Side-chain changes in an antibody Fv against brain-specific angiogenesis inhibitor 1-associated protein 2-like protein 1

The target was brain-specific angiogenesis inhibitor 1-associated protein 2-like protein 1, possibly a single domain of it, with the sequence: GSHMKKQKVKTIFPHTAGSNKTLLSFAQGDVITLLIPEEKDGWLYGEHDVSKARGWFPSSYTKLLEE

The starting Fv, numbered sequentially along each chain, was: VH: EVQLVESGGGLVQPGGSLRLSCAASGYTFTDYDMNWVRQAPGKGLEWVGWIDPDNGDATYAADFKRRFTFSLDTSKSTAYLQMNSLRAEDTAVYYCAKGDDNDGSPSTILDVWGQGTLVTVSS VL: DIQMTQSPSSLSASVGDRVTITCSASQDIEKFLNWYQQKPGKAPKVLIYFASHLESGVPSRFSGSGSGTDFTLTISSLQPEDFATYYCQQSYDTPFTFGQGTKVEIK

Backbone model:
């Protein structure tokens, strides 16, 4: 049968979003689960695996975790 | 069709209070942040803040944080701006504006605005 | 707070002219910049988002460019209905500040 796998990325640089709640902050080496299948204008939307915060972040600050 | 209608503006003395309403229709009220923006006569636009209608969390520009309060009545799809301790410099047209991520863009835009309601603070 | 500075504060131009308006941010805002048009007595209307993307229904004579701190709105061939005041707004960090506006007058 079919089942959906959510893709994950690993952060390779830190990202600090300040006070804008729509953007995601993270340290280097964190794992984010993607909530959209494709980036938009170089940005992805996802959920931080530890904090569970959701937000937009630069795709270039991450690498796809293939599994 | 998405519409926002402000009401509640008028003339008030310095130190007074006024509550503005923003009635929303044509979209799911709880899906999009509600923003407040003001414009003094002959002047530019000033972002006052926004409120998340899903959970009630609000963010205010620093100049308004102590005197202005956002609230909601989700059953009426209506946002409110309570203004206290009003000063002459608060004289402006006050707009509510719907936030949108424009097809999942990271940039928030104000895609639908009301017509504005005038608040005049004068002795 | 992030300061947004527009230039010029006003300009006059003829129908058919190319008009350029600039907006400078006090810090790097990447591409988190929107442009709005406001006609007298009306609420503002979004034209451009994320520095360069044209909002649906906006004529193609409008374009935006820039990233970082310096941004430009261009009207390639000014039309009579483009008489308005134009505002940039950063959407990078709260408060989401606007520029002071640029009034465009048709000669």
């Amino acid at each position: 049968g079919s089942h959906m796998k959510k893709q994950k990325v690993k952060t390779i640089f830190p990202h600090t979003a300040g006070s804008n709640k729509t953007l995601l902050s993270f340290a280097q080496g964190d794992v984010i689960t993607l909530l959209i299948p494709e980036e938009k204008d170089g940005w992805l939307y996802g959920e931080h695996d530890v904090s569970k915060a959701r937000g937009w972040f630069p795709s270039s600050y991450t690498k796809l975790l293939e599994e | 069709e998405v519409q926002l209608v402000e009401s509640g503006g008028g003339l008030v003395q310095p130190g007074g209070s006024l509550r503005l309403s923003c009635a929303a229709s044509g979209y799911t009220f709880t899906d999009y942040d509600m923003n407040w923006v003001r414009q003094a006569p002959g002047k530019g636009l000033e972002w006052v803040g926004w409120i998340d209608p899903d959970n009630g969390d609000a963010t205010y520009a620093a100049d308004f944080k102590r005197r202005f309060t956002f609230s909601l009545d989700t059953s009426k799809s209506t946002a409110y701006l309570q203004m206290n301790s009003l000063r002459a410099e608060d004289t402006a047209v006050y707009y509510c504006a719907k936030g949108d991520d424009n097809d999942g863009s990271p940039s928030t835009i104000l895609d639908v605005w009301g017509q504005g309601t005038l608040v005049t603070v004068s002795s | 707070d992030i300061q947004m500075t527009q230039s010029p504060s006003s300009l006059s131009a003829s129908v058919g002219d190319r008009v350029t308006i600039t907006c400078s941010a006090s810090q790097d805002i990447e591409k988190f910049l929107n442009w709005y048009q406001q006609k007298p007595g009306k609420a503002p209307k979004v034209l451009i988002y994320f520095a360069s993307h044209l909002e649906s229904g906006v004529p193609s004579r409008f374009s935006g460019s820039g990233s970082g701190t310096d941004f430009t709105l261009t009207i390639s061939s000014l039309q009579p209905e483009d008489f308005a005041t134009y505002y940039c707004q950063q959407s990078y960090d709260t408060p989401f500040t606007f520029g002071q506006g640029t009034k465009v007058e048709i000669k």

All structures and binding effects described here came from computed models of the complex, and none was measured.

The mutant combining heavy D52H and T108K with light H53K and F96N was expected to bind far more weakly than the starting design. Heavy D52 had formed a salt bridge with target K21, and heavy T108 had grazed target T22. Light H53 had hydrogen-bonded to target D41, and light F96 had rested against target N20. The mutant could not be placed reliably. Removing an acid and adding a lysine near target K21 may have been costly, but no change was isolated.

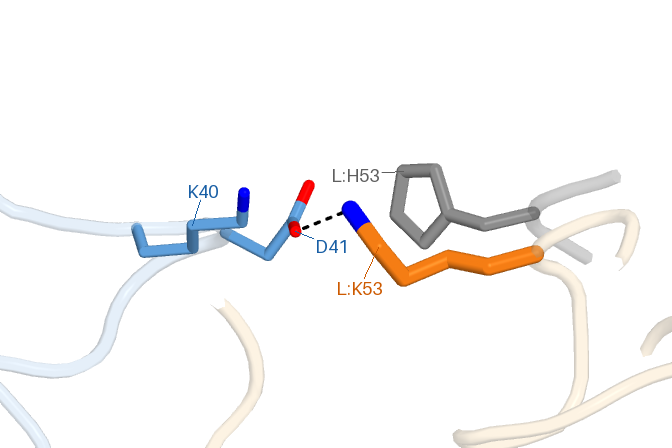
Light H53K near target K40 and D41, with the old side chain in gray, the new one in orange and target residues in blue. In every panel, a dashed line is a polar contact in that particular model; the text goes by what most predictions agree on, which may be fewer bonds.

With heavy W50D and light Y92Q, D93Y and T94N, predicted binding weakened sharply. Heavy W50 had lain against target K21, while the three light residues, all in CDR-L3, had hydrogen-bonded to target S19 or N20. No dependable complex emerged, perhaps because both holds on this target loop were disturbed at once.

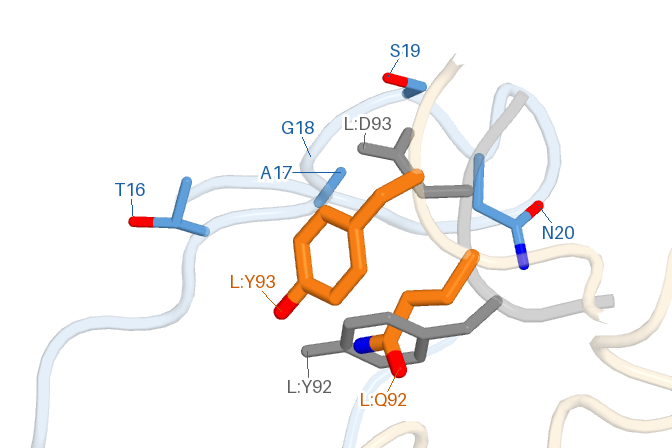
Light D93Y and Y92Q beside target T16 through N20.

The light Y92W and T94Y changes were predicted to help binding. Light Y92 had offered a backbone hydrogen bond to target N20; tryptophan kept it and spread its larger ring over target A17, G18, L23 and W43. Light T94 had hydrogen-bonded to target S19; tyrosine bonded to that residue through its backbone, covered S19 and N20, and reached the backbone of target K21 with a further hydrogen bond. The added surface apparently outweighed a lost bond from light D93 to the target N20 backbone. This mutant became the current lead.

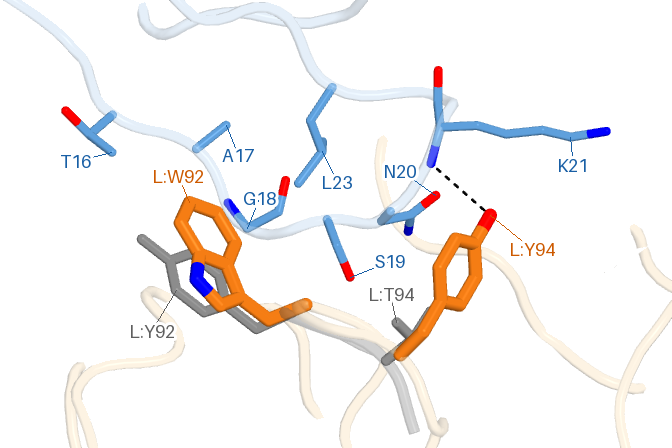
Light Y92W and T94Y with target T16 through K21 and L23.

The mutant carrying heavy D101E, D103E and S105F with light F96Y was expected to bind more strongly than the current lead. In CDR-H3, the longer heavy E101 reached target T22, where aspartate had made no lasting contact. Heavy F105 leaned on target K40, whereas serine had only brushed target W56, and heavy E103 gave up a backbone hydrogen bond to target K40. Light Y96 replaced simple packing against target N20 with a hydrogen bond. The credit could not be divided, and all four changes were carried forward.

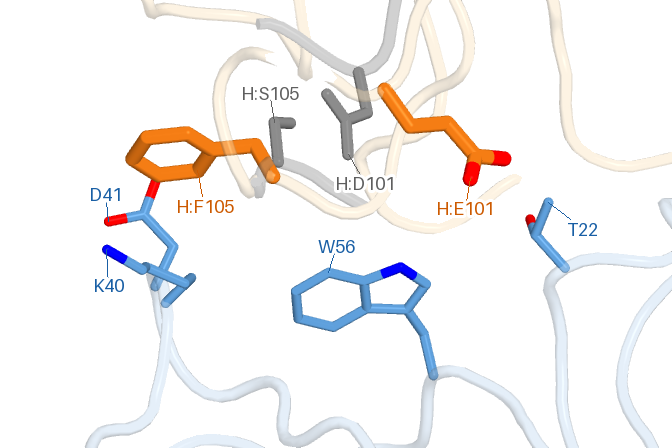
Heavy S105F and D101E with target T22, K40, D41 and W56.

With light E30Y, modelled binding improved. The glutamate in CDR-L1 had touched only target W43. Tyrosine lay against both W43 and target H15 and hydrogen-bonded to target Y61, while light W92 also gained contact with H15. A ring tipped with a hydroxyl seemed well suited to this aromatic patch, and the mutant became the current lead.

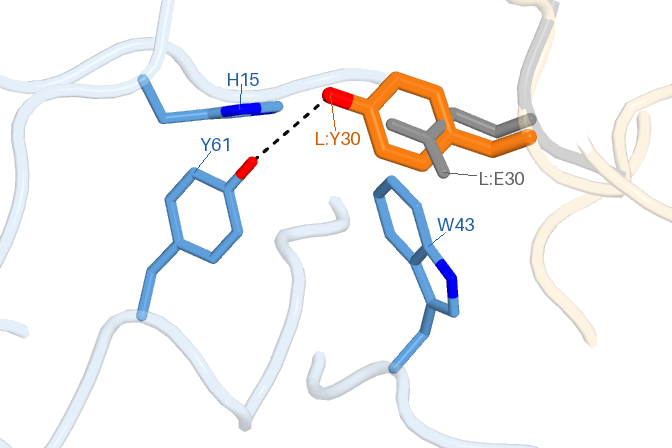
Light E30Y among target H15, W43 and Y61.

The light W92Y change was predicted to hurt binding. The restored tyrosine kept a backbone hydrogen bond to target N20 and contact with target L23, but lost the tryptophan's contacts with target H15, A17, G18 and W43 and its backbone bond to S19. The broader indole ring probably filled this site better.

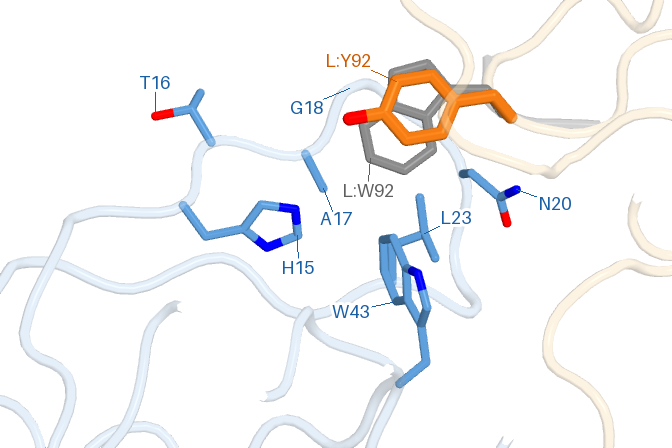
Light W92Y with target H15 through G18, N20, L23 and W43.

The heavy F105Y and light Y30L mutant was expected to bind far more weakly than the current lead. Heavy Y105 met target K40 much as phenylalanine had. Light L30 still touched target W43, but no longer H15 or Y61. Light W92 also loosened from target H15 and S19, and a hydrogen bond that heavy T108 made to target N20 in the lead disappeared. The contacts pointed toward the leucine, although it was not tried alone.

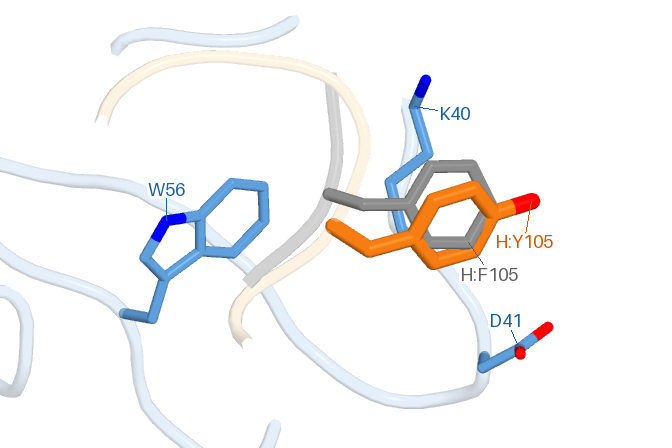
Heavy F105Y near target K40, D41 and W56.

With heavy W50A and E101N and light Y30D and Y96N, computed binding fell steeply. Target K21 lost both the cover of heavy W50 and the salt bridge that heavy E101 made in the lead. Light N96 no longer held target N20. Light D30 hydrogen-bonded to target W43 but missed H15 and Y61. That bond, and a new one from the heavy P106 backbone to target T22, evidently did not make up for such scattered losses.

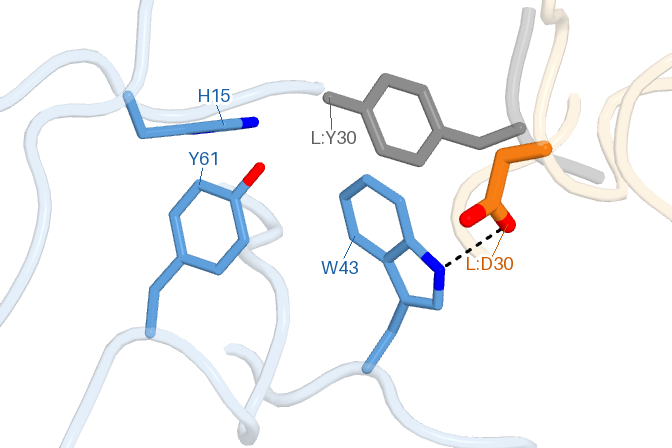
Light Y30D with target H15, W43 and Y61.

Together, heavy E101I and light F50Q, Y94F and Y96W were predicted to hurt binding badly. They removed an acid paired with target K21, a ring lying against target D41 and W43, and the tyrosine hydroxyls facing target K21 and N20. The resulting complex was too uncertain to interpret, though keeping aromatic rings at light 94 and 96 had not been enough to rescue it.

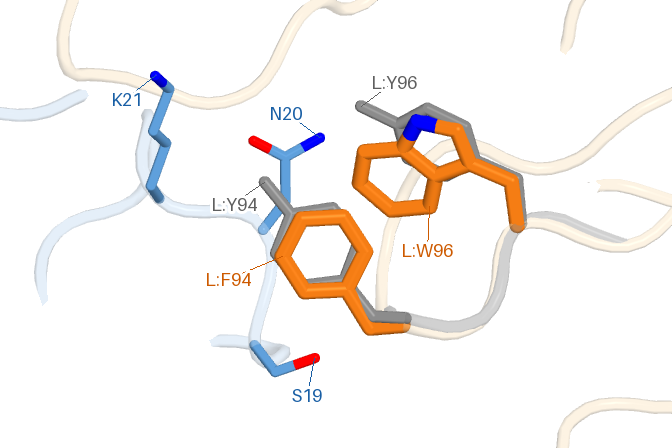
Light Y94F and Y96W, laid onto the earlier design's pose, with target S19, N20 and K21.

The light F32K and F50Y mutant was expected to show much weaker binding than the current lead. Light F32 had sat against target L23 and W43, and light F50, in CDR-L2, against target D41 and W43. No trustworthy arrangement was found. Placing a charge on the nonpolar L23 and W43 surface was a plausible cause, but the added hydroxyl could not be excluded.

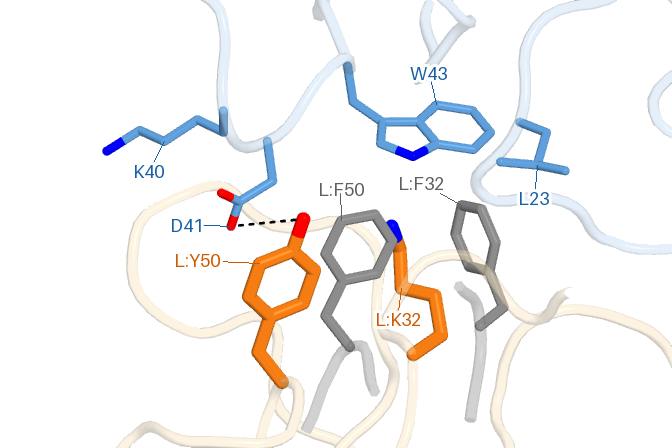
Light F50Y and F32K with target L23, K40, D41 and W43.

With heavy P106D, predicted binding dropped markedly. The proline in CDR-H3 had nestled against target W43 and W56, a typical partnership between its ring and aromatic faces. The mutant docked differently, with the aspartate forming a salt bridge to target K6, touching L35 and lying near the like-charged E47. The tryptophan pair presumably had little to offer a carboxylate.

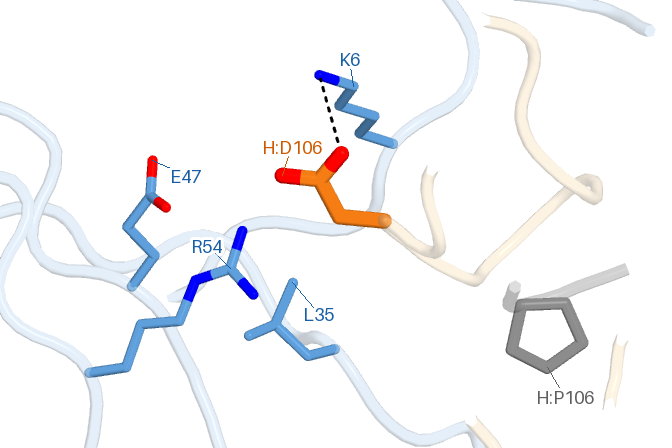
Heavy P106D, with the old binder laid onto the new pose, near target K6, L35, E47 and R54.

The light S91R change was predicted to hurt binding severely. The backbone hydrogen bond from this position to target N20 survived, and light Y96 gained packing against N20. However, heavy T108 lost its bond to N20, light Y30 its bond to target Y61, and light W92 its contact with target H15. The bulky arginine may have displaced its neighbors while adding no contact of its own.

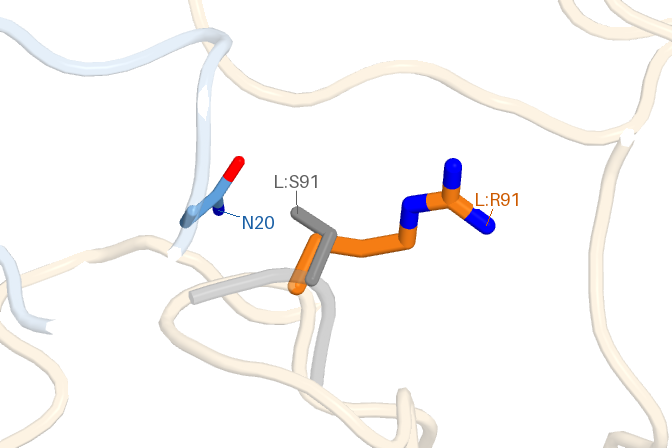
Light S91R beside target N20.

The mutant with heavy E101Y, F105P and T108I and light Y94A was expected to bind far less well than the current lead. The original side chains had engaged target K21 and T22, K40, N20, and S19 through K21, respectively. With so many of these contacts altered, the model settled on no reliable complex, and no single cause could be assigned.

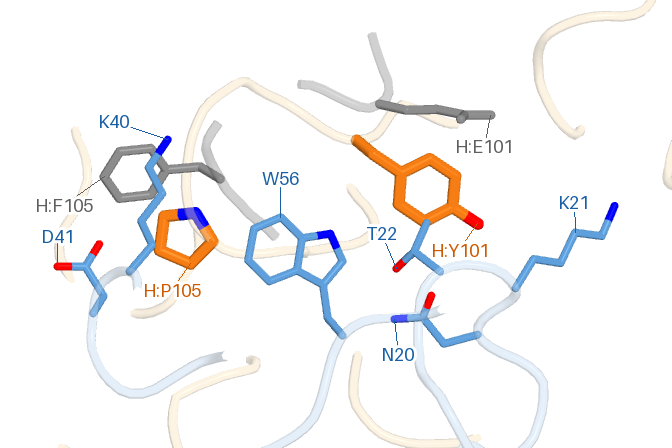
Heavy F105P and E101Y with target N20, K21, T22, K40, D41 and W56.

With light Y96P, modelled binding weakened greatly. Tyrosine had hydrogen-bonded to target N20, whereas proline made no lasting target contact. Heavy T108 also let go of N20, and light W92 lost its hold on target H15 and S19. Proline lacked the reach of an aromatic ring and may also have reshaped CDR-L3.

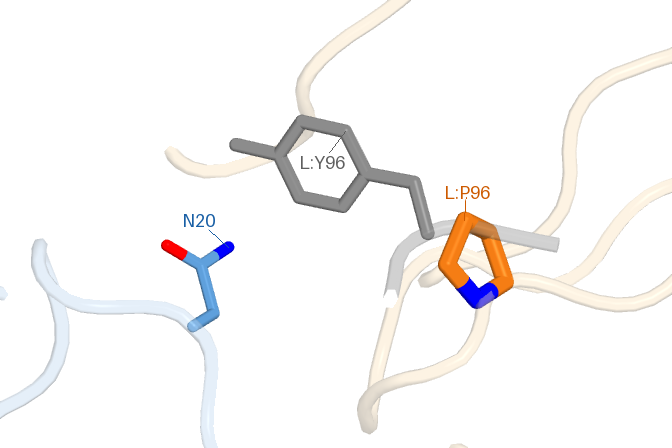
Light Y96P beside target N20.

The light F50W change was predicted to hurt binding substantially. Tryptophan retained the phenylalanine's contacts with target D41 and W43 and even added a hydrogen bond to D41. Yet light H53 lost its own bond to D41, light Y30 its bond to target Y61, and light W92 its contact with target H15. The larger ring may have shifted the light chain, trading several interactions for a local gain.

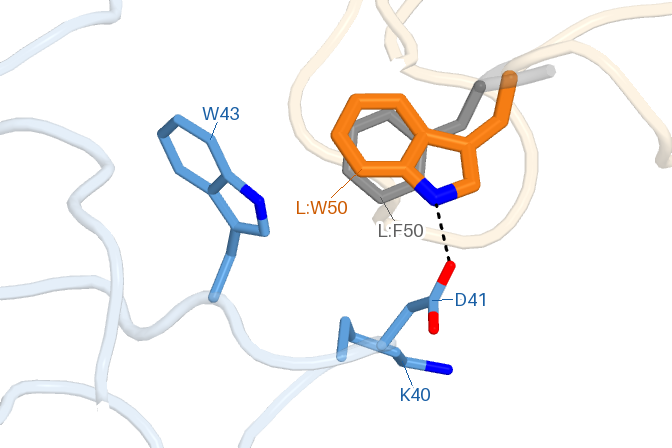
Light F50W with target K40, D41 and W43.

The light Y30S mutant was expected to bind much more weakly than the current lead. Serine only skimmed target W43 and reached neither H15 nor Y61. Light W92 again lost target H15, although light D93 gained contact with target G18. As with glutamate, leucine and aspartate here, the side chain seemed unable to span the patch that tyrosine covered.

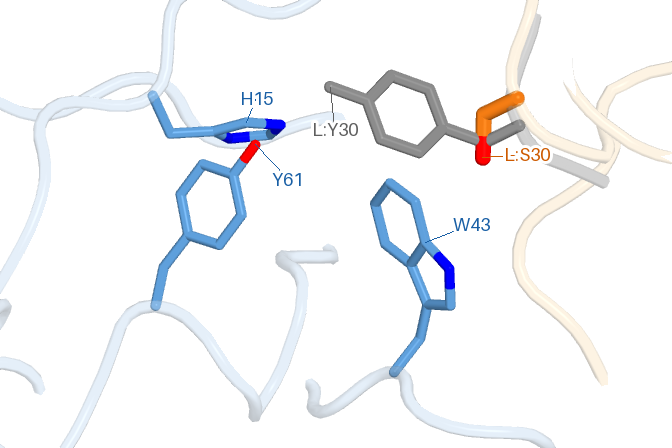
Light Y30S with target H15, W43 and Y61.

With light Y94A, computed binding declined steeply. Alanine preserved the backbone hydrogen bond to target S19, but not the cover over S19 and N20 or the bond to the target K21 backbone. Light W92 gained a backbone bond to N20, while heavy T108, light Y30 and light W92 lost target N20, Y61 and H15, respectively. The tyrosine side chain therefore appeared to steady the wider interface.

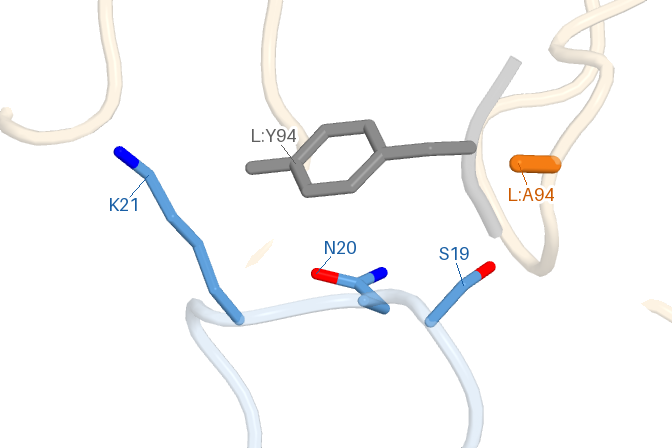
Light Y94A with target S19, N20 and K21.

Heavy D33Y and E101A, combined with light Y94I and Y96P, were predicted to hurt binding heavily. The heavy changes removed acids that had formed salt bridges with target K21, and the light changes removed the tyrosines holding target S19 through K21. No credible complex resulted, consistent with the earlier losses at light 94 and 96, though the share of each change remained unknown.

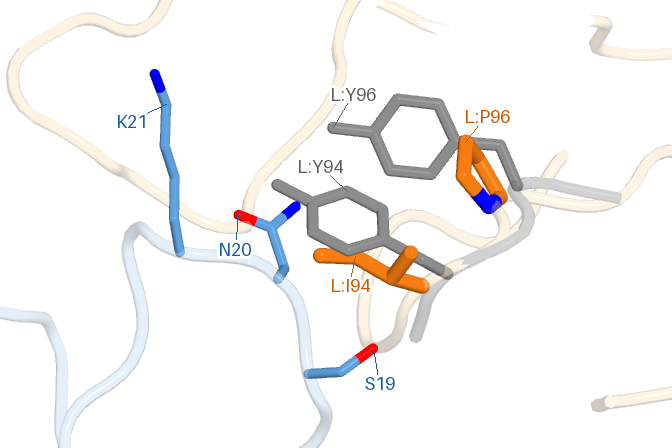
Light Y94I and Y96P, laid onto the earlier design's pose, with target S19, N20 and K21.

The best design overall carried heavy D101E, D103E and S105F and light E30Y, Y92W, T94Y and F96Y. Its interface was modelled with confidence, and it was predicted to bind far better than the start. Its sequence was: VH: EVQLVESGGGLVQPGGSLRLSCAASGYTFTDYDMNWVRQAPGKGLEWVGWIDPDNGDATYAADFKRRFTFSLDTSKSTAYLQMNSLRAEDTAVYYCAKGDENEGFPSTILDVWGQGTLVTVSS VL: DIQMTQSPSSLSASVGDRVTITCSASQDIYKFLNWYQQKPGKAPKVLIYFASHLESGVPSRFSGSGSGTDFTLTISSLQPEDFATYYCQQSWDYPYTFGQGTKVEIK

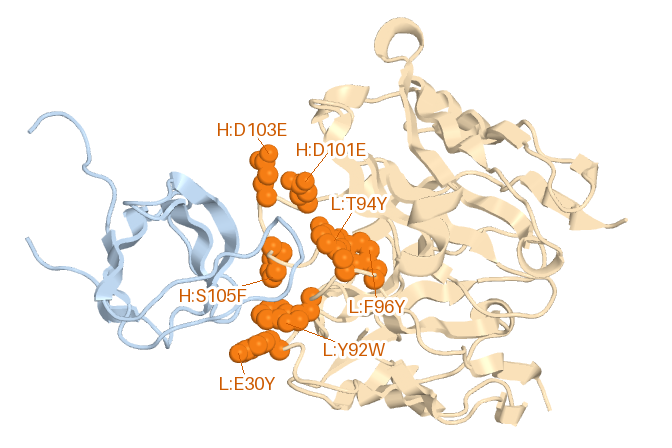
The whole final complex, with the target in pale blue, the binder in pale orange and side chains that differ from the start as orange spheres.

The predictions favored a binder that enclosed the target loop from H15 to L23 and covered the neighboring tryptophans. Single changes supported tyrosine at light 30 for target H15, W43 and Y61, tryptophan at light 92 for the broad surface from H15 to W43, and tyrosines at light 94 and 96 for target S19 through K21. They also favored a small serine at light 91, phenylalanine over tryptophan at light 50, and proline at heavy 106 against target W43 and W56.

Other preferences rested on contacts and combined changes only. Target K21 was surrounded by the acids heavy D33, D52 and E101 and the ring of heavy W50. Light D93, heavy T108 and light H53 supplied hydrogen bonds to target S19, N20 and D41, respectively, while light F32 covered target L23 and W43 and heavy F105 met target K40. The predictions argued against shrinking the key aromatic side chains, putting charges against the target tryptophans, stripping acids from around target K21, and adding bulk at light 50 or 91.